# Mutating a minibinder against an Actinomycetes RNA-binding protein

Target, an RNA-binding protein from Actinomycetes: MNDVPIRDESIRLGQFLKLANLIDSGADAKAVIGDGMVRVNGQVETRRGRQLRPGDTVTFEGQSARVSG

Starting minibinder: SFSRRFRRLLRRLRRYAPRYERMVRRYYRGLLRRVAAGGFSEEEFEAFLADLRFHLANYKPRSPRERPLPPELIEEVLRFFRREYERARRAR

This is the structural model for those sequences.
Amino acid sequence: MNDVPIRDESIRLGQFLKLANLIDSGADAKAVIGDGMVRVNGQVETRRGRQLRPGDTVTFEGQSARVSG
Amino acid sequence: SFSRRFRRLLRRLRRYAPRYERMVRRYYRGLLRRVAAGGFSEEEFEAFLADLRFHLANYKPRSPRERPLPPELIEEVLRFFRREYERARRAR
């Protein structure tokens, strides 16, 4: 699992998927989140705008990344 | 370009909920993408497969018309993915 630093105090889930390279440039973050394929801290999250803070973990297709400061 | 067997499996999943079909289709494209990129280890594949199992087993119905997948169908999907991973890995 990779720690991925963010610039601000928080980041939106959709932006973090791209920042962390959990989703490639050709994939639609809105669609995969809306279809319930993304977990935040182990639980399914369907809101693309979910705010993530340091310590939060995101999982997509069995790959995980943790937000860090 | 999906095989006849996989297309039939997708149709069976859709009968329970359209999201099951979409989810499994996206996971299969993800499998092909990661195999093509190389370095998709057995450990990484097992994590990929466990994540798929989680979503299939814990799907929350969005309407009264949706039904949860029976456990044997979930296992059938997982066996299909494992077979495909092993086939693609040996071709490399």

The structures and effects on binding described here are a prediction model's estimates, presumably reasonable but never measured.

Mutant 1. Met23Ala/Phe48Thr scored below the starting design. Phe48, in binder helix 3, had packed against target Glu61, whereas threonine only grazed Glu61 and Gly62. Ala23, in helix 2, rested on target Met37. Binder Arg26 moved from Met37 to Glu61, and binder Arg34 lost its hydrogen bond to the Glu61 backbone. The smaller side chains may have supported the interface less well, and the starting design remained the running best.

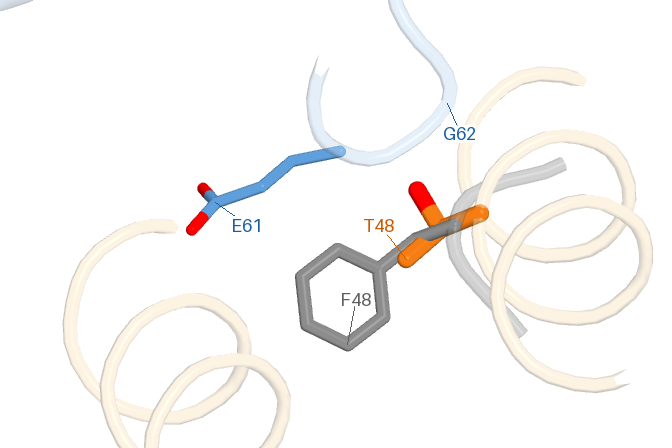
Phe48Thr beside target Glu61 and Gly62, with the old side chain gray, the new one orange and target residues blue. The close-ups each come from a single predicted structure, whose polar contacts are dashed; the description keeps to bonds found in a majority of the models.

Mutant 2. Arg26Asn/Phe54Val fell far below the running best in silico, and no reliable complex was predicted. Arg26 had lain across target Val32 and Met37 while forming a salt bridge with Asp35, and Phe54, in helix 3, had packed against target Arg39. Asparagine lacks arginine's reach and charge, and valine offers no aromatic face to a guanidinium group, so either mutation could have been responsible.

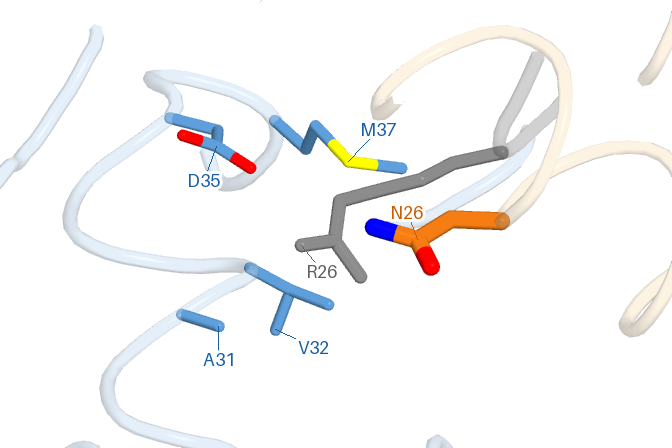
Arg26Asn with target Ala31, Val32, Asp35 and Met37.

Mutant 3. Gly30Gln/Phe48Gln was expected to reduce affinity sharply and gave no dependable pose. Gly30, in helix 2, had only brushed target Glu61, the residue on which Phe48 packed. A long glutamine at position 30 may have crowded this spot, while the other glutamine removed an aromatic packing surface.

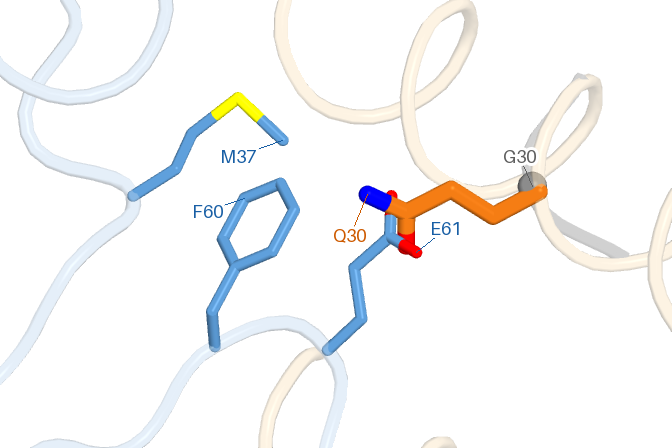
Gly30Gln laid onto the earlier design's pose, with target Met37, Phe60 and Glu61.

Mutant 4. Asp51Ser/Phe54Val underperformed badly in silico, leaving the binder's placement uncertain. Asp51, in helix 3, had formed a salt bridge with target Arg39, and had both packed against Glu61 and Gly62 and hydrogen-bonded to their backbone. The two mutations together took away the charge and the ring that met Arg39, a plausible reason for the drop.

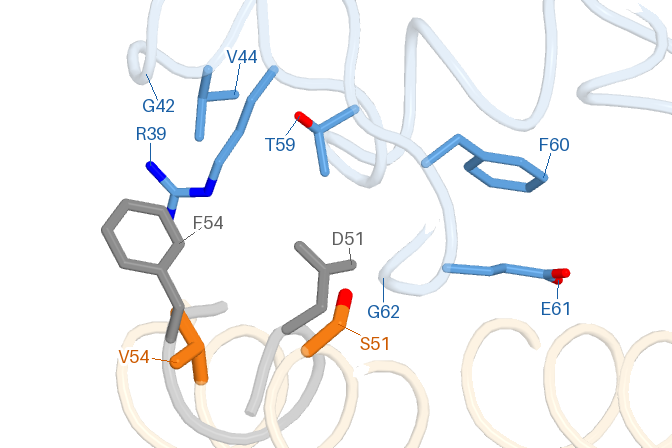
Asp51Ser/Phe54Val with target residues including Arg39, Glu61 and Gly62.

Mutant 5. Arg26Phe/Phe54Gln scored below the running best. Phe26 kept the packing on target Val32 and Met37 and extended it to Ala27 and Phe60, but could not form a salt bridge with Asp35. Gln54 still lay against target Arg39. Elsewhere, binder Arg33 gained packing on target Asp24, and Asp51 lost its hydrogen bond to the target Gly62 backbone. The wider hydrophobic contact apparently did not offset the losses.

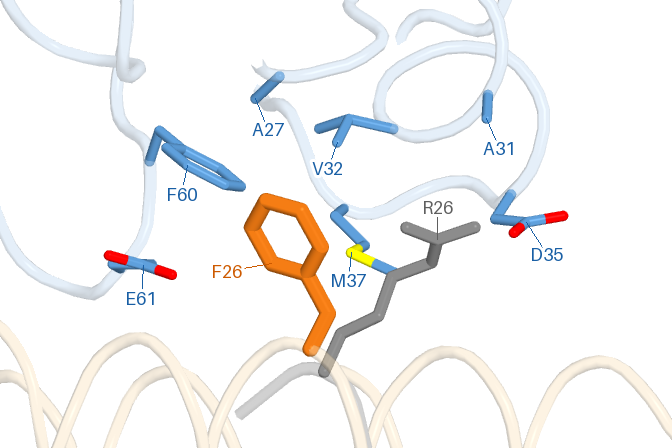
Arg26Phe with target residues including Ala27, Val32, Asp35, Met37 and Phe60.

Mutant 6. Tyr16Ala/His55Ser was expected to reduce affinity substantially. Position 16, in helix 1, had no persistent target contact before or after. His55, in helix 3, had hydrogen-bonded to the backbone of target Gly36 and Met37 and packed on Met37 and Arg39, but serine hardly reached this loop. Binder Arg19 also lost its salt bridge with target Asp35, though Arg33 gained packing on Asp24. Losing the histidine was the likelier cause, but Tyr16 could have mattered to the binder's fold.

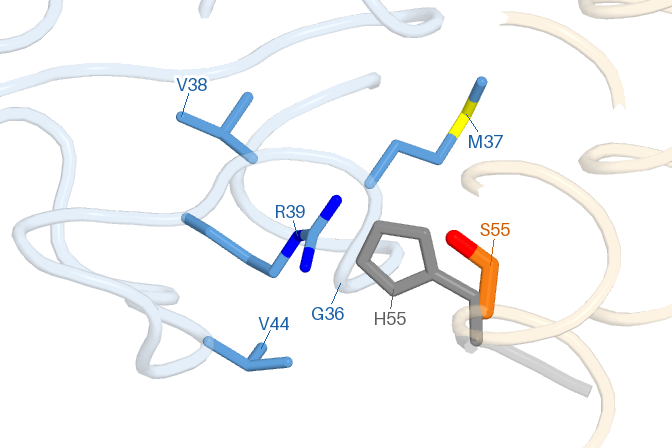
His55Ser with target Gly36, Met37, Val38, Arg39 and Val44.

Mutant 7. Arg19Tyr/Asp51Val scored far below the running best, and the model could not place it with confidence. Arg19, in helix 2, had packed against target Asp35 and paired with its charge. Neutral tyrosine could not replace that salt bridge, and valine could supply neither the charge nor the side-chain hydrogen bonds of Asp51. Polar anchors on both contacting helices were thus removed at once.

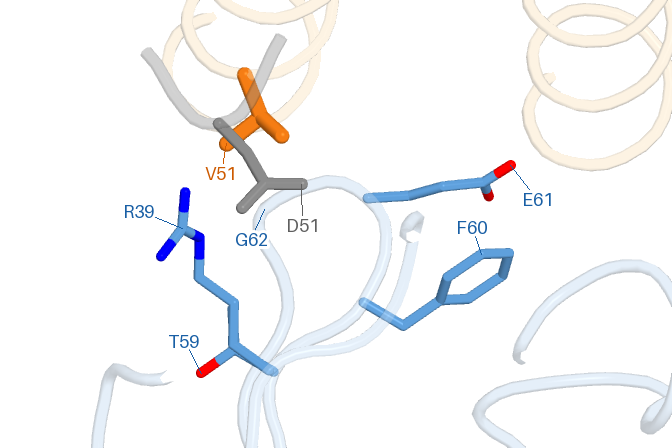
Asp51Val with target Arg39, Thr59, Phe60, Glu61 and Gly62.

Mutant 8. Gly30Ser/Arg89Glu outperformed the running best in silico. Where glycine had scarcely touched target Glu61, serine formed a hydrogen bond with it, suggesting room for a small donor where the glutamine of mutant 3 may have been too large. Position 89, in helix 4, made no lasting target contact as either residue, although an indirect effect of its charge reversal could not be excluded. The gain came despite Arg26 losing its salt bridge with target Asp35. Both mutations were carried forward in the new running best.

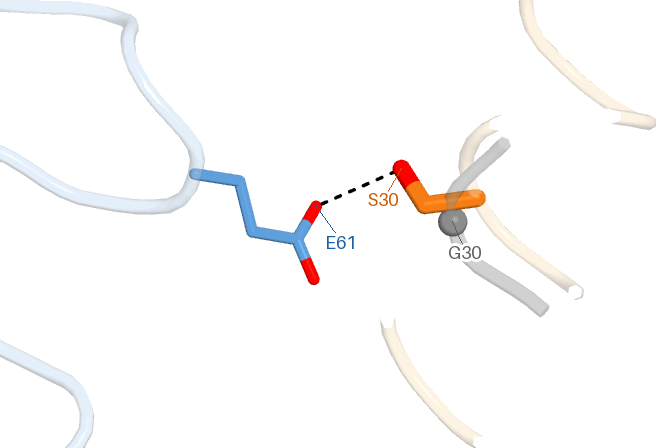
Gly30Ser with target Glu61.

Mutant 9. Arg19Gln/Arg62Ile was expected to reduce affinity relative to the new running best. Gln19 packed on target Asp35 and hydrogen-bonded to its backbone, but gave up the salt bridge. Binder Arg62, in a loop, had hydrogen-bonded to the backbone of target Gly34, whereas isoleucine made no stable contact. Removing positive charge near the acidic end of this target helix may have been the cost.

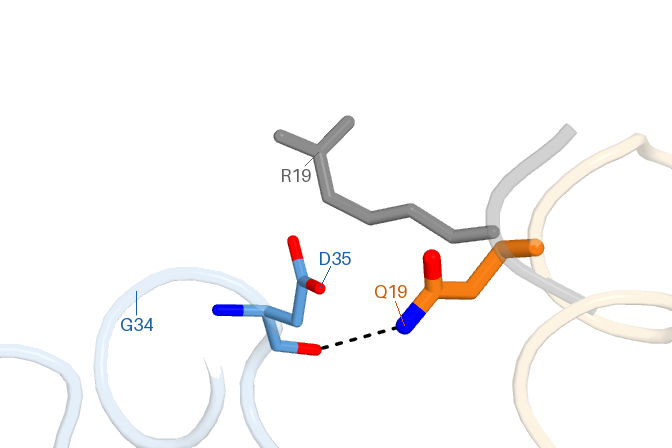
Arg19Gln with target Gly34 and Asp35.

Mutant 10. Arg22Ile/Phe54Leu underperformed the running best by a wide margin in silico. Arg22, in helix 2, had formed a salt bridge with target Asp35, which isoleucine only skimmed. Leu54 still packed on target Arg39, though without a ring. Binder Met23 also lost its packing on target Met37, and binder Arg62 its hydrogen bond to target Gly34, suggesting a loosening around Asp35.

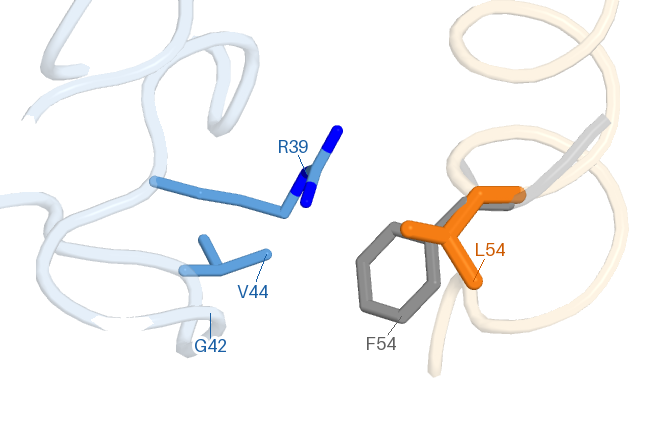
Phe54Leu with target Arg39, Gly42 and Val44.

Mutant 11. Arg19Asp/His55Gln scored far below the running best and produced no trustworthy pose. Aspartate put a negative charge where Arg19 had paired with target Asp35, probably turning attraction into repulsion. Glutamine can donate hydrogen bonds, but may not have reproduced the fit of the His55 ring against target Gly36, Met37 and Arg39.

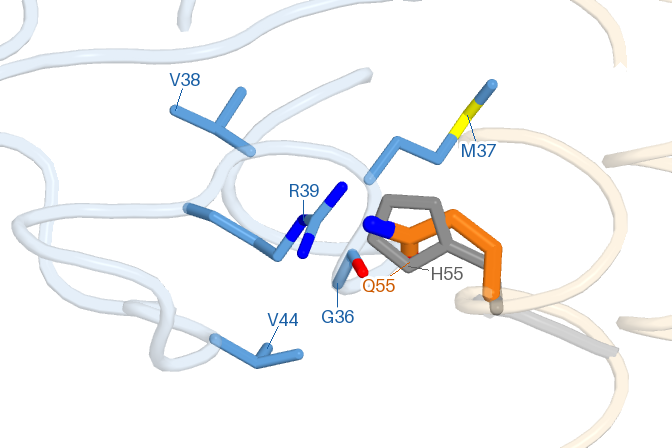
His55Gln laid onto the earlier design's pose, with target Gly36, Met37, Val38, Arg39 and Val44.

Mutant 12. Met23Ile/Arg26Gly was expected to reduce affinity greatly, and the binder shifted on the target. Ile23 packed on target Met37 as methionine had, but Gly26 left the Val32 and Met37 surface and only grazed Glu61. Ser30 traded its original hydrogen bond for bonds to target Gln63 and the Glu61 backbone, and Arg19 gained packing on Asp35. Binder Arg22 lost its salt bridge with Asp35, and Arg34 its bond to the Glu61 backbone. The long side chain at position 26 may have helped hold helix 2 in place, and glycine also tends to destabilize helices.

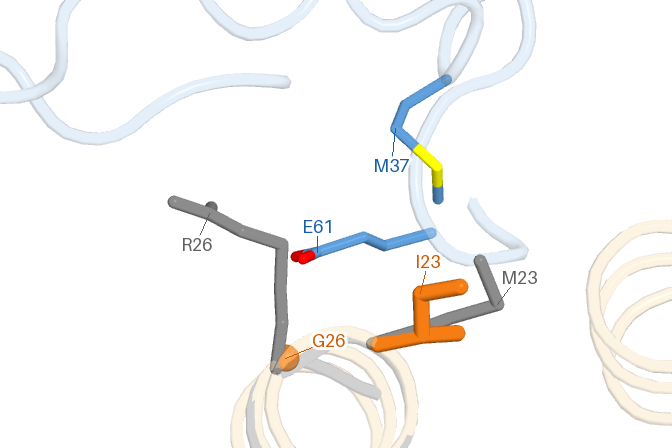
Arg26Gly/Met23Ile with target Met37 and Glu61, the old binder laid onto the new pose.

Mutant 13. Arg22Met/Arg26Lys fell far short of the running best in silico. Met22 packed on target Asp35 without a charge, while Lys26 took up a salt bridge to it, keeping contact with Met37 but not Val32. Binder Arg19 gained a hydrogen bond to the Asp35 backbone, and Ala47 packed on target Gly62. However, Met23 left Met37, and binder Arg34 lost its hold on target Glu61 and Gln63. A salt bridge from another position was apparently not enough to compensate.

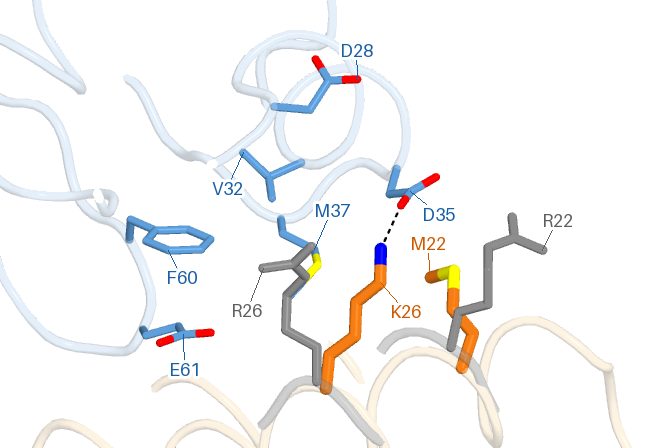
Arg26Lys/Arg22Met with target residues including Val32, Asp35, Met37 and Glu61.

Mutant 14. Tyr27Asn/Asp51Ser scored far below the running best, with no well-defined complex. Tyr27, in helix 2, had packed on both target Met37 and Glu61, a span asparagine was probably too short to cover. Ser51 again removed the acidic partner of target Arg39. Its recurrence from mutant 4 cast suspicion on it, though both mutants carried another potentially damaging mutation.

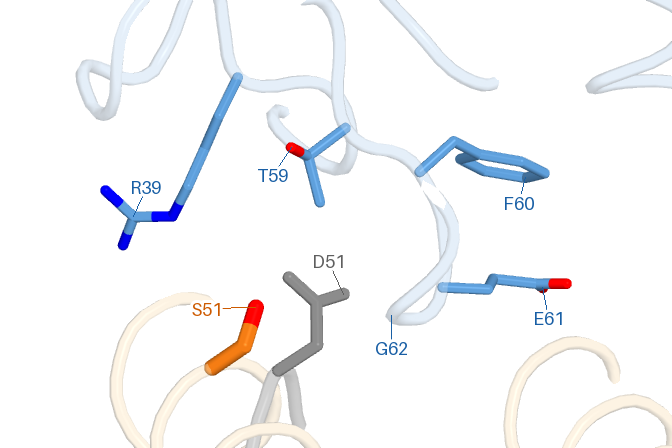
Asp51Ser with target Arg39, Thr59, Phe60, Glu61 and Gly62.

Mutant 15. Phe54Leu/His55Leu was expected to reduce affinity markedly. Leu54 made only glancing contact with target Arg39. Leu55 kept the packing on Met37, but lost that on Arg39 along with the hydrogen bonds to the Gly36 and Met37 backbone. Binder Arg19 gained packing on target Asp35. Hydrophobic bulk alone seemed a poor match for a loop that presents polar backbone groups.

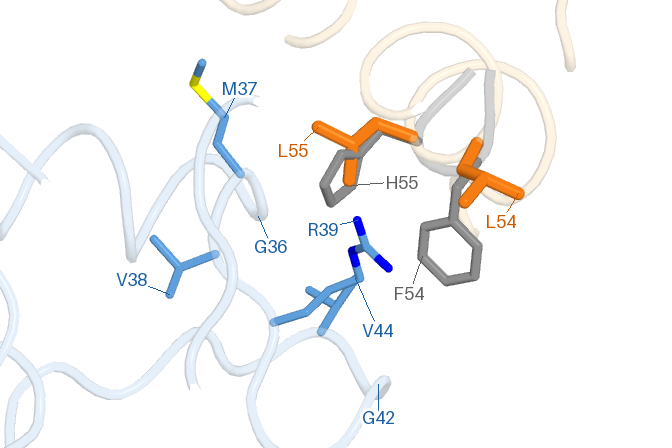
His55Leu/Phe54Leu with target residues including Gly36, Met37 and Arg39.

Mutant 16. Tyr27Phe/Arg34Tyr underperformed heavily in silico. Phe27 retained the packing on target Met37 and Glu61. Tyr34, in helix 2, still lay against target Gln63 but lacked arginine's hydrogen bond to the Glu61 backbone. Farther along the helix, Arg22 lost its salt bridge with target Asp35, and Arg26 came off Val32 and Met37. The local contacts did not explain why such modest changes spread so far.

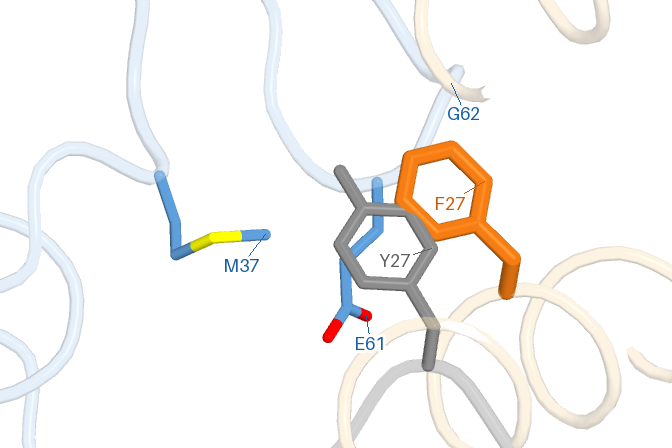
Tyr27Phe with target Met37, Glu61 and Gly62.

Mutant 17. Arg19Ser/Asp51Asn scored far below the running best, and its binding mode could not be predicted reliably. Serine removed the salt bridge from position 19 to target Asp35. Asparagine kept roughly the shape of Asp51 and could still hydrogen-bond, but had no charge to offer target Arg39. This suggested that the charge mattered at one or both sites.

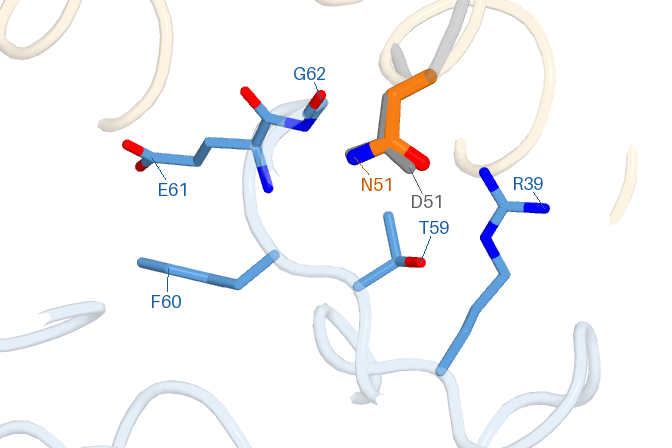
Asp51Asn laid onto the earlier design's pose, with target Arg39, Thr59, Phe60, Glu61 and Gly62.

Mutant 18. Met23Tyr/Asp51Glu was expected to enhance affinity over the running best. Tyr23 kept methionine's packing on target Met37, added packing on Asp35 and hydrogen-bonded to the Asp35 backbone. Glu51 preserved the salt bridge with target Arg39 and the packing on Glu61 and Gly62, but not the hydrogen bonds to their backbone, and His55 stopped packing on Arg39. The tyrosine's added contacts plausibly drove the gain while glutamate conserved the charge, but neither mutation was tested alone. Both were kept.

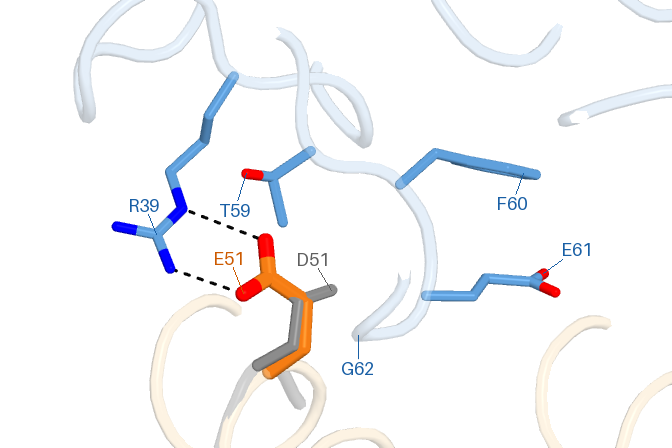
Asp51Glu with target Arg39, Thr59, Phe60, Glu61 and Gly62.

Mutant 18 was the best design overall. It carried Met23Tyr/Gly30Ser/Asp51Glu/Arg89Glu, scored far above the starting design and had a confidently predicted interface.

Final sequence: SFSRRFRRLLRRLRRYAPRYERYVRRYYRSLLRRVAAGGFSEEEFEAFLAELRFHLANYKPRSPRERPLPPELIEEVLRFFRREYERAERAR

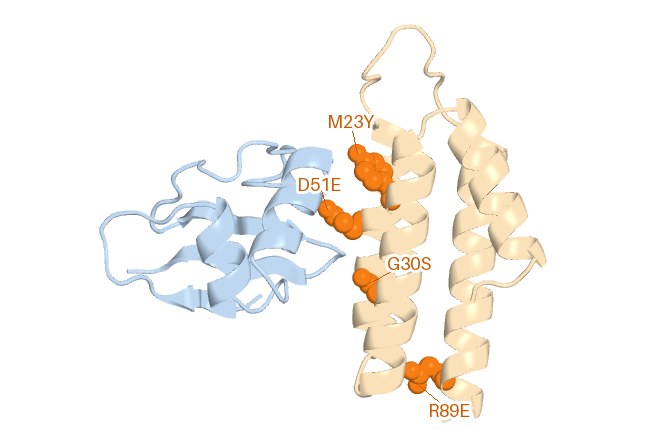
The whole final complex, with the target pale blue, the binder pale orange and the side chains that differ from the start shown as orange spheres.

Because every mutant paired two mutations, the preferences of single positions remain inferences. On binder helix 2, the predictions favored arginines at 19 and 22 to pair with target Asp35, and a long arginine at 26 to cover Val32 and Met37. They favored tyrosines at 23 and 27 around Met37, with Tyr23 also reaching the Asp35 backbone. Near target Glu61, they favored a small hydrogen-bond donor at 30, and an arginine at 34 that bonded to the Glu61 backbone and lay against Gln63.

On helix 3, the predictions favored an acidic residue at 51 facing target Arg39, with glutamate in the best design. Phenylalanines at 48 and 54 packed on Glu61 and Arg39 respectively, and histidine at 55 combined packing on Met37 with hydrogen bonds to the Gly36 and Met37 backbone. In the final model, binder Ala47 also packed on target Gly62, and binder Arg62 bonded to the Asp35 backbone.

The predictions argued against neutralizing position 51, removing or reversing the positive charge at 19 and 22, replacing Arg26 or Arg34, giving up the rings at 27, 48, 54 and 55, or placing a long side chain at 30. They favored keeping the charge pairs at target Asp35 and Arg39 while adding well-sized hydrogen-bonding side chains along helix 2.